# Nanobody substitutions against a Eubacteriales RNA-binding protein

Target, an RNA-binding protein from Eubacteriales (possibly one domain): MKHEFYLKTDFIKLGQLLKAAGITDSGALAKEWIRQGSVTVGGQEETRPGRKIYPGDIIFVDGQEMEEIYVFKGTETEVFSEL

Starting nanobody, numbered sequentially rather than by an antibody scheme: QVQLVESGGGLVQAGDSLRLSCAASGRTSYTYKMAWFRQAPGKEREFVAAIFLISGRIYYADSVRGRFTISKDNAKNTVNLRMNSLKSEDTAIYYCAAKALEPTPTNGRGIPTLYWGQGTQVTVSS

The two are predicted to dock like this:
């Protein structure tokens, strides 16, 4: 399942992202998935829940089902306005 | 790379309906937005309608709201524009556009990349 995440700050930590994007409501489960290697950032495995995620990053999560997160800078309205 | 092919343009009379289609092909999995723009002779290209492919959120220009409907067909990788109650001022070349978050080879970070179709002519006679 694909998710759009609109980032207002410069970055978000990977563990916080999984909760904020609605991949899981459990911070413990998010950290477990990351630490066991179920998450990639930019096609590379990432095991650190503190990994900084920036606009343009693409995250894959092999959790209960395969999830994808596409990270954009700004709000949905701002991304819409860009040509 | 994404390729876009518009179809469905033609000559119609005011009040008629017309359906445009935009077929996307190539590496389309990173595409997040598709849109229609139009350009009348002597005018700048203007926004018509857009759809965010993941959320399904839709936006229309005021000049077409209530008359035009954008929709997507996930099975066919197409985006359609149904144009009802056509007016002579709708005469233009209609362009399909797509934006993709293209992963770079170096770090896999996506760069917003804009693709255009070649356009399809719509002519509305009175």
């Amino acid at each position: 399942m694909k998710h759009e995440f609109y980032l207002k700050t410069d970055f978000i930590k990977l563990g916080q992202l999984l909760k904020a994007a609605g991949i899981t409501d459990s911070g413990a489960l998010a950290k477990e998935w990351i630490r066991q290697g179920s998450v990639t950032v930019g096609g590379q495995e990432e095991t650190r829940p503190g990994r900084k995620i920036y606009p343009g990053d693409i995250i894959f999560v092999d959790g209960q089902e395969m999830e994808e997160i596409y990270v954009f800078k700004g709000t949905e309205t701002e991304v819409f306005s860009e040509l | 790379q994404v390729q876009l092919v518009e179809s469905g343009g033609g000559l119609v009379q005011a009040g008629d309906s017309l359906r445009l289609s935009c077929a996307a092909s190539g590496r389309t999995s990173y595409t997040y937005k598709m849109a229609w723009f139009r350009q009348a002779p002597g005018k700048e290209r203007e926004f018509v309608a857009a759809i965010f492919l993941i959320s399904g959120r839709i936006y229309y220009a005021d000049s077409v709201r209530g008359r035009f409907t954008i929709s997507k067909d996930n099975a066919k990788n197409t985006v359609n524009l149904r144009m009802n109650s056509l007016k002579s001022e709708d005469t233009a070349i209609y362009y399909c556009a797509a934006k993709a978050l293209e992963p770079t080879p170096t770090n896999g970070r996506g760069i917003p990349t804009l693709y255009w179709g070649q356009g399809t002519q719509v002519t509305v006679s009175s």

All structures and binding outcomes here are computed, not measured.

## Serine 29 to aspartate

The binder's Ser29, in CDR1, hydrogen-bonds through its backbone to target Lys2. Does aspartate leave predicted affinity intact?

Result: Yes, it is about the same, and the starting design remains the incumbent, the best so far. The bond persists, probably because it does not involve the side chain.

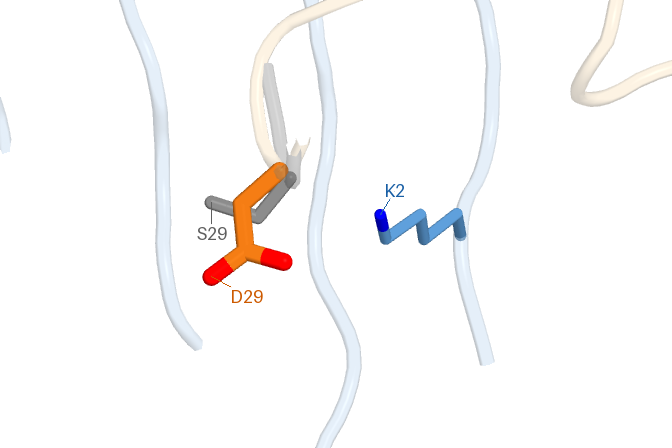
Serine 29 (gray) to aspartate (orange), with target Lys2 (blue). Dashes in these pictures mark polar contacts in a single prediction; the text counts only contacts that most of the models share.

## Tyrosine 59 to arginine

Tyr59, in the binder's CDR2, rests against target Phe80. What is the expected effect of arginine on binding?

Result: Essentially none, so the incumbent stays. Arginine still meets Phe80, and binder Arg57 joins it, perhaps offsetting packing lost by binder Phe47, Ala50 and Phe52.

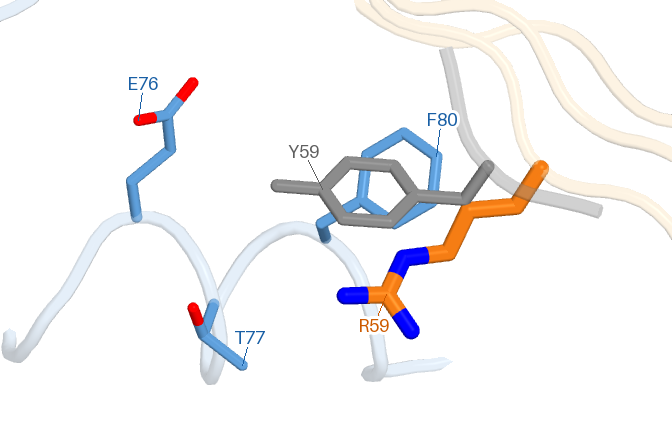
Tyrosine 59 to arginine, with target Glu76, Thr77 and Phe80.

## Tyrosine 32 to arginine

The binder's Tyr32, in CDR1, lies against target Phe72. Is the arginine variant predicted to gain or lose affinity?

Result: Predicted to lose a great deal. No reliable pose emerges, but a flexible, charged chain is plausibly a poor replacement for ring-to-ring packing.

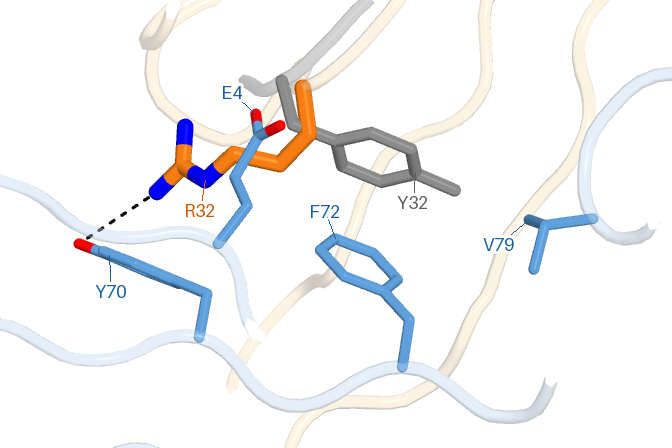
Tyrosine 32 to arginine, with target Tyr70, Phe72 and Val79.

## Phenylalanine 52 to tyrosine

Phe52, in the binder's CDR2, nestles among target Glu76, Val79 and Phe80. Is tyrosine expected to increase affinity?

Result: No, a decrease is expected. The model cannot place this variant with confidence. The added hydroxyl may be hard to accommodate in a largely nonpolar spot.

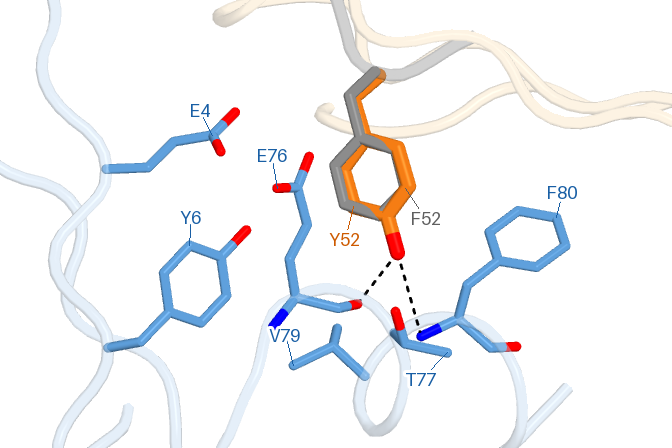
Phenylalanine 52 to tyrosine, with target Glu76, Val79 and Phe80.

## Lysine 99 to arginine

The binder's Lys99, in CDR3, forms a salt bridge with target Glu82, and both touches Leu83 and hydrogen-bonds to its backbone. Does arginine preserve predicted affinity?

Result: No, it drops, and the pose is uncertain. The charge is unchanged, so arginine's bulkier tip may be the problem.

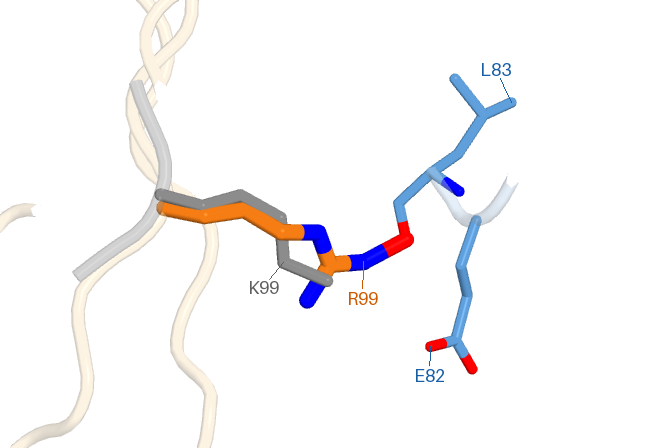
Lysine 99 to arginine, with target Glu82 and Leu83.

## Tyrosine 30 to leucine

Tyr30, in the binder's CDR1, leans on target Ile58. How is leucine expected to affect binding?

Result: It is expected to diminish binding. With no dependable pose, one can only infer that leucine lacks the ring's reach and flat face.

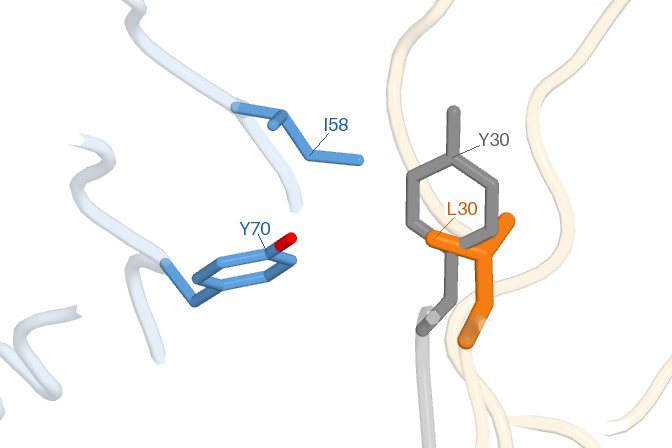
Tyrosine 30 to leucine, with target Ile58 and Tyr70.

## Serine 55 to threonine

The binder's Ser55, in CDR2, only grazes target Glu4 and Glu76. Is threonine predicted to raise or lower affinity?

Result: Predicted to lower it. The pose is unresolved, and such light contacts do not explain why an extra methyl group matters.

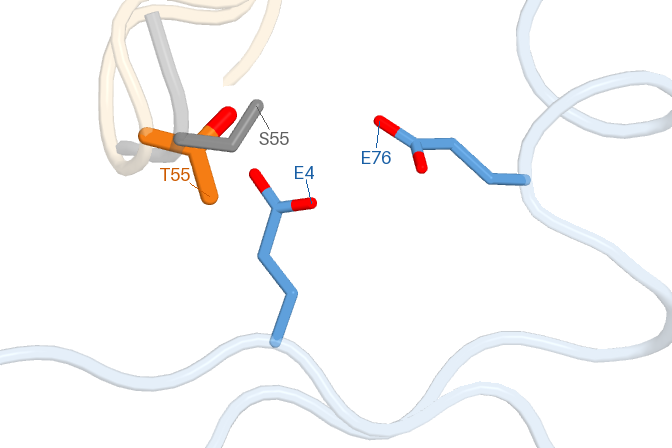
Serine 55 to threonine, with target Glu4 and Glu76.

## Arginine 57 to serine

Arg57, in the binder's CDR2, lies along target Glu76 and forms a salt bridge with it. Is serine expected to increase affinity?

Result: Yes, an increase is expected, and this variant becomes the incumbent. Ser57 hydrogen-bonds to Glu76, as binder Ser55 and Tyr59 now do, while binder Lys99 gains a bond to the backbone of target Glu82. Removing the long arginine seems to let hydroxyls gather around the carboxylate.

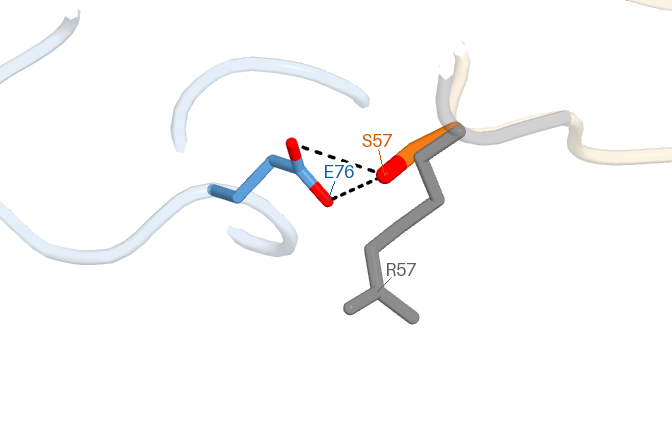
Arginine 57 to serine, with target Glu76.

## Leucine 101 to serine

The binder's Leu101, in CDR3, fits against target Gly56, Tyr70 and Phe72. Does predicted affinity survive a change to serine?

Result: No, it falls sharply, and no trustworthy pose is found. A small polar side chain probably leaves this aromatic patch uncovered.

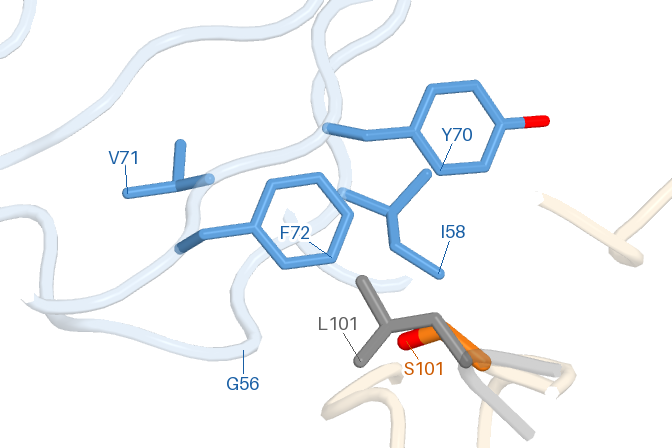
Leucine 101 to serine, overlaid on the incumbent's pose, with target Gly56, Tyr70 and Phe72.

## Glycine 108 to asparagine

Gly108, in the binder's CDR3, brushes target Gly42 and Ile58. What should asparagine do to predicted binding?

Result: It is expected to weaken binding greatly. The placement is uncertain; the loop may need glycine's small size or its unusual backbone freedom.

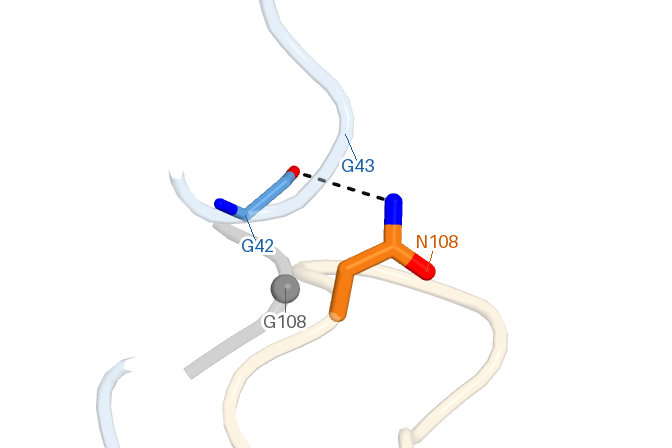
Glycine 108 to asparagine, with target Gly42 and Gly43.

## Serine 57 to alanine

The binder's Ser57, carried forward in CDR2, hydrogen-bonds to target Glu76. Is the alanine variant predicted to gain or lose affinity?

Result: Predicted to lose. Alanine scarcely reaches Glu76, and the bonds from binder Tyr59 to Glu76 and from binder Lys99 to the target's Glu82 backbone disappear. Serine's advantage thus appears to involve its hydroxyl as well as its size.

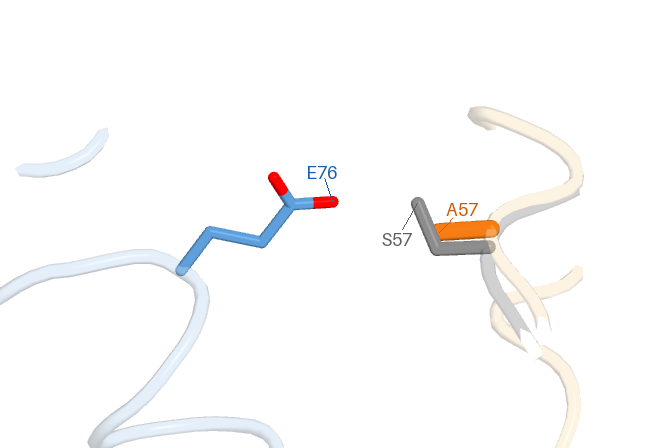
Serine 57 to alanine, with target Glu76.

## Lysine 99 to serine

In the incumbent, binder Lys99 touches target Leu83 and hydrogen-bonds to the backbone of Glu82 and Leu83. Is serine expected to increase affinity?

Result: Yes, an increase is expected, and the new incumbent carries Ser57 and Ser99. Ser99 hardly contacts Leu83, binder Phe37 loses that residue, and binder Lys33 loses its bonds to the target's Val79 and Glu82 backbone. However, binder Ser29 gains a backbone hydrogen bond with target Tyr70, and binder Tyr32 reaches target Val79. Given arginine's result, less bulk here may let CDR1 settle better.

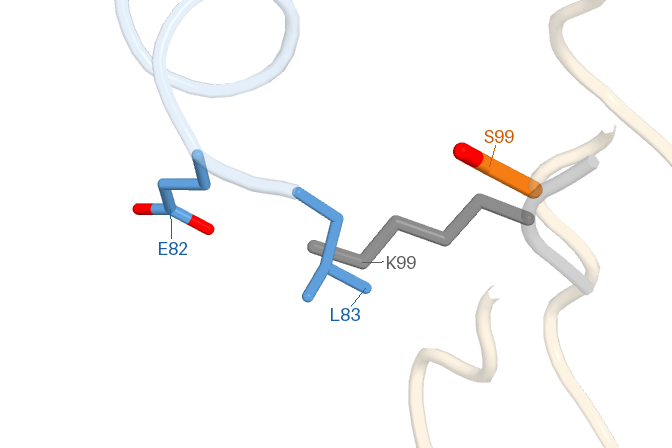
Lysine 99 to serine, with target Glu82 and Leu83.

## Tyrosine 30 to tryptophan

Binder Tyr30 now lies against both Ile58 and Tyr70 of the target. Does tryptophan leave predicted affinity intact?

Result: No, it drops. Tryptophan touches the same residues, so the contacts do not explain the loss. Since leucine also fares worse, tyrosine's particular shape or hydroxyl may matter.

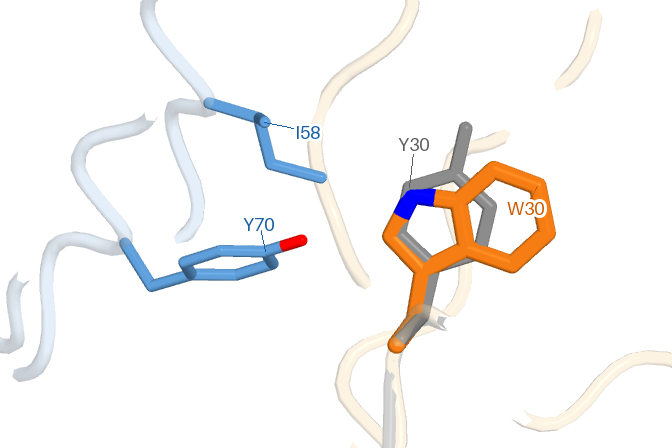
Tyrosine 30 to tryptophan, with target Ile58 and Tyr70.

## Glycine 108 to arginine

Binder Gly108 still makes only glancing contact with target Gly42 and Ile58. What is the expected effect of arginine?

Result: Much weaker binding is expected, even though arginine presses against Gly42 and binder Arg109 moves away from the like charge of target Arg51. Together with asparagine's result, this suggests that a side chain here disturbs the loop.

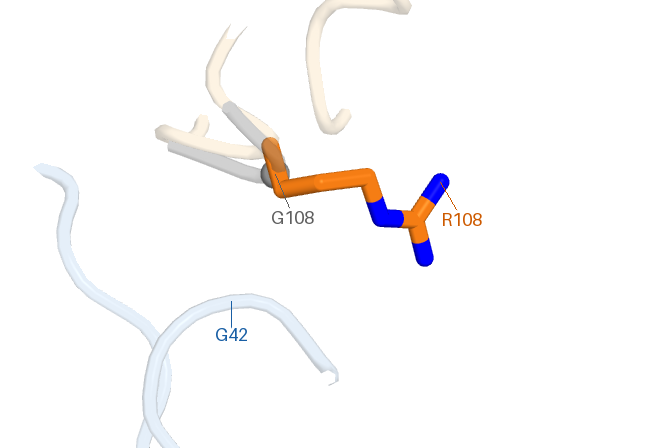
Glycine 108 to arginine, with target Gly42.

## Tyrosine 59 to phenylalanine

Binder Tyr59 now hydrogen-bonds to target Glu76 besides resting on Phe80. Is phenylalanine predicted to raise or lower affinity?

Result: Predicted to lower it. The ring keeps Phe80 but loses the bond. Binder Pro103 also leaves target Ile58, and binder Arg109 draws away from target Arg51. The missing hydroxyl is the probable cause; arginine was tolerated earlier, but that was before this bond had formed.

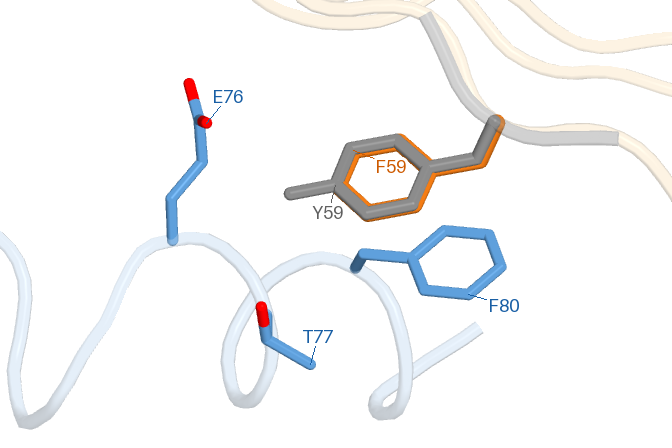
Tyrosine 59 to phenylalanine, with target Glu76, Thr77 and Phe80.

## Phenylalanine 52 to alanine

Binder Phe52 still sits among target Glu76, Val79 and Phe80. Is alanine expected to increase affinity?

Result: No, a large decrease is expected. Alanine retains only Phe80, and the surroundings rearrange: binder Tyr32 and Lys33 meet Phe80 while Phe47 and Ala50 lose it. With tyrosine also worse, the site seems to need a large ring without a polar tip.

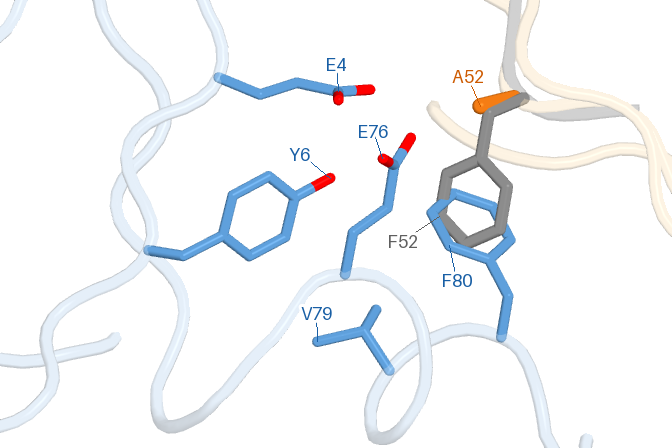
Phenylalanine 52 to alanine, with target Glu76, Val79 and Phe80.

## Lysine 33 to asparagine

The binder's Lys33, in CDR1, hydrogen-bonds to the backbone of target Phe80. Does asparagine preserve predicted affinity?

Result: No, it falls steeply, leaving no credible pose. Asparagine may be too short to keep the bond and too polar to replace lysine's hydrocarbon stem.

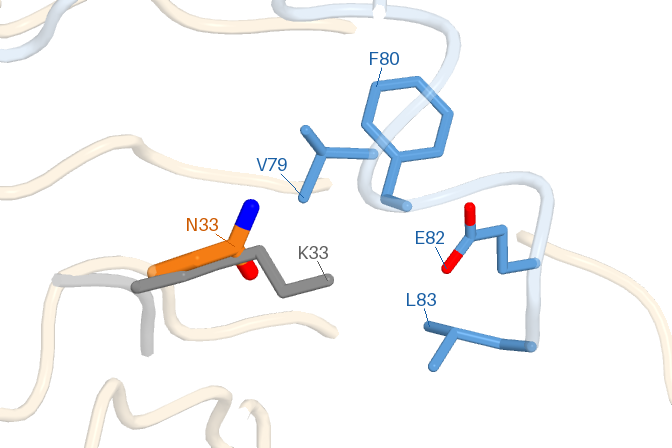
Lysine 33 to asparagine, with target Phe80, Glu82 and Leu83.

## Lysine 33 to leucine

The incumbent retains Lys33 and its bond to the target's Phe80 backbone. How is leucine expected to affect binding?

Result: It is expected to enhance binding, and this variant becomes the incumbent. Leucine gives up the bond and contacts target Leu83, as binder framework residues Phe37 and Phe47 now do. This hydrophobic cluster apparently outweighs the lost bond, which also fits asparagine's poor showing.

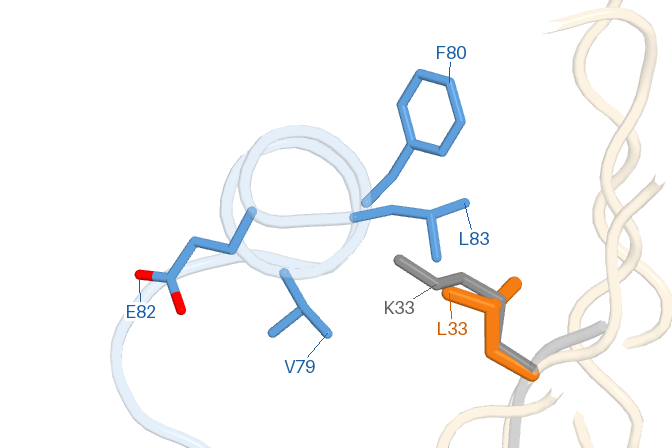
Lysine 33 to leucine, with target Phe80, Glu82 and Leu83.

## What this target wants from a binder

The best design combines arginine 57 to serine, lysine 99 to serine and lysine 33 to leucine. It has a confidently modelled interface and is predicted to bind far better than the start.

Final nanobody: QVQLVESGGGLVQAGDSLRLSCAASGRTSYTYLMAWFRQAPGKEREFVAAIFLISGSIYYADSVRGRFTISKDNAKNTVNLRMNSLKSEDTAIYYCAASALEPTPTNGRGIPTLYWGQGTQVTVSS

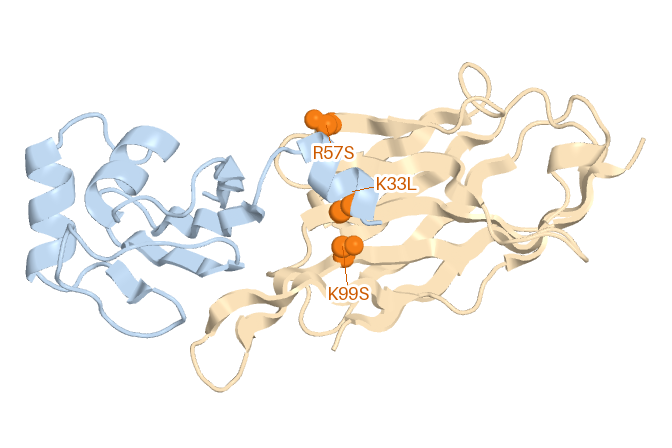
The final complex, with the target pale blue, the binder pale orange and the substituted side chains as orange spheres.

The predictions favor nonpolar cover for the target's Val79, Phe80 and Leu83, supplied by binder Phe52 and Leu33 with framework Phe37 and Phe47. Over target Ile58, Tyr70 and Phe72, they favor keeping binder Tyr30, Tyr32 and Leu101. At target Glu76, they prefer hydroxyls from binder Ser55, Ser57 and Tyr59 to an arginine salt bridge. Binder Arg109 and Gly110 engage target Asp57 and Gly56, but no variant tests them.

On the binder, the predictions also favor a small residue at 99 and glycine at 108, while position 29 tolerates aspartate. They argue against removing the hydroxyls at 57 and 59, branching at 55, shrinking or enlarging the rings at 30 and 52, arginine at 32, and short polar side chains at 33 or 101.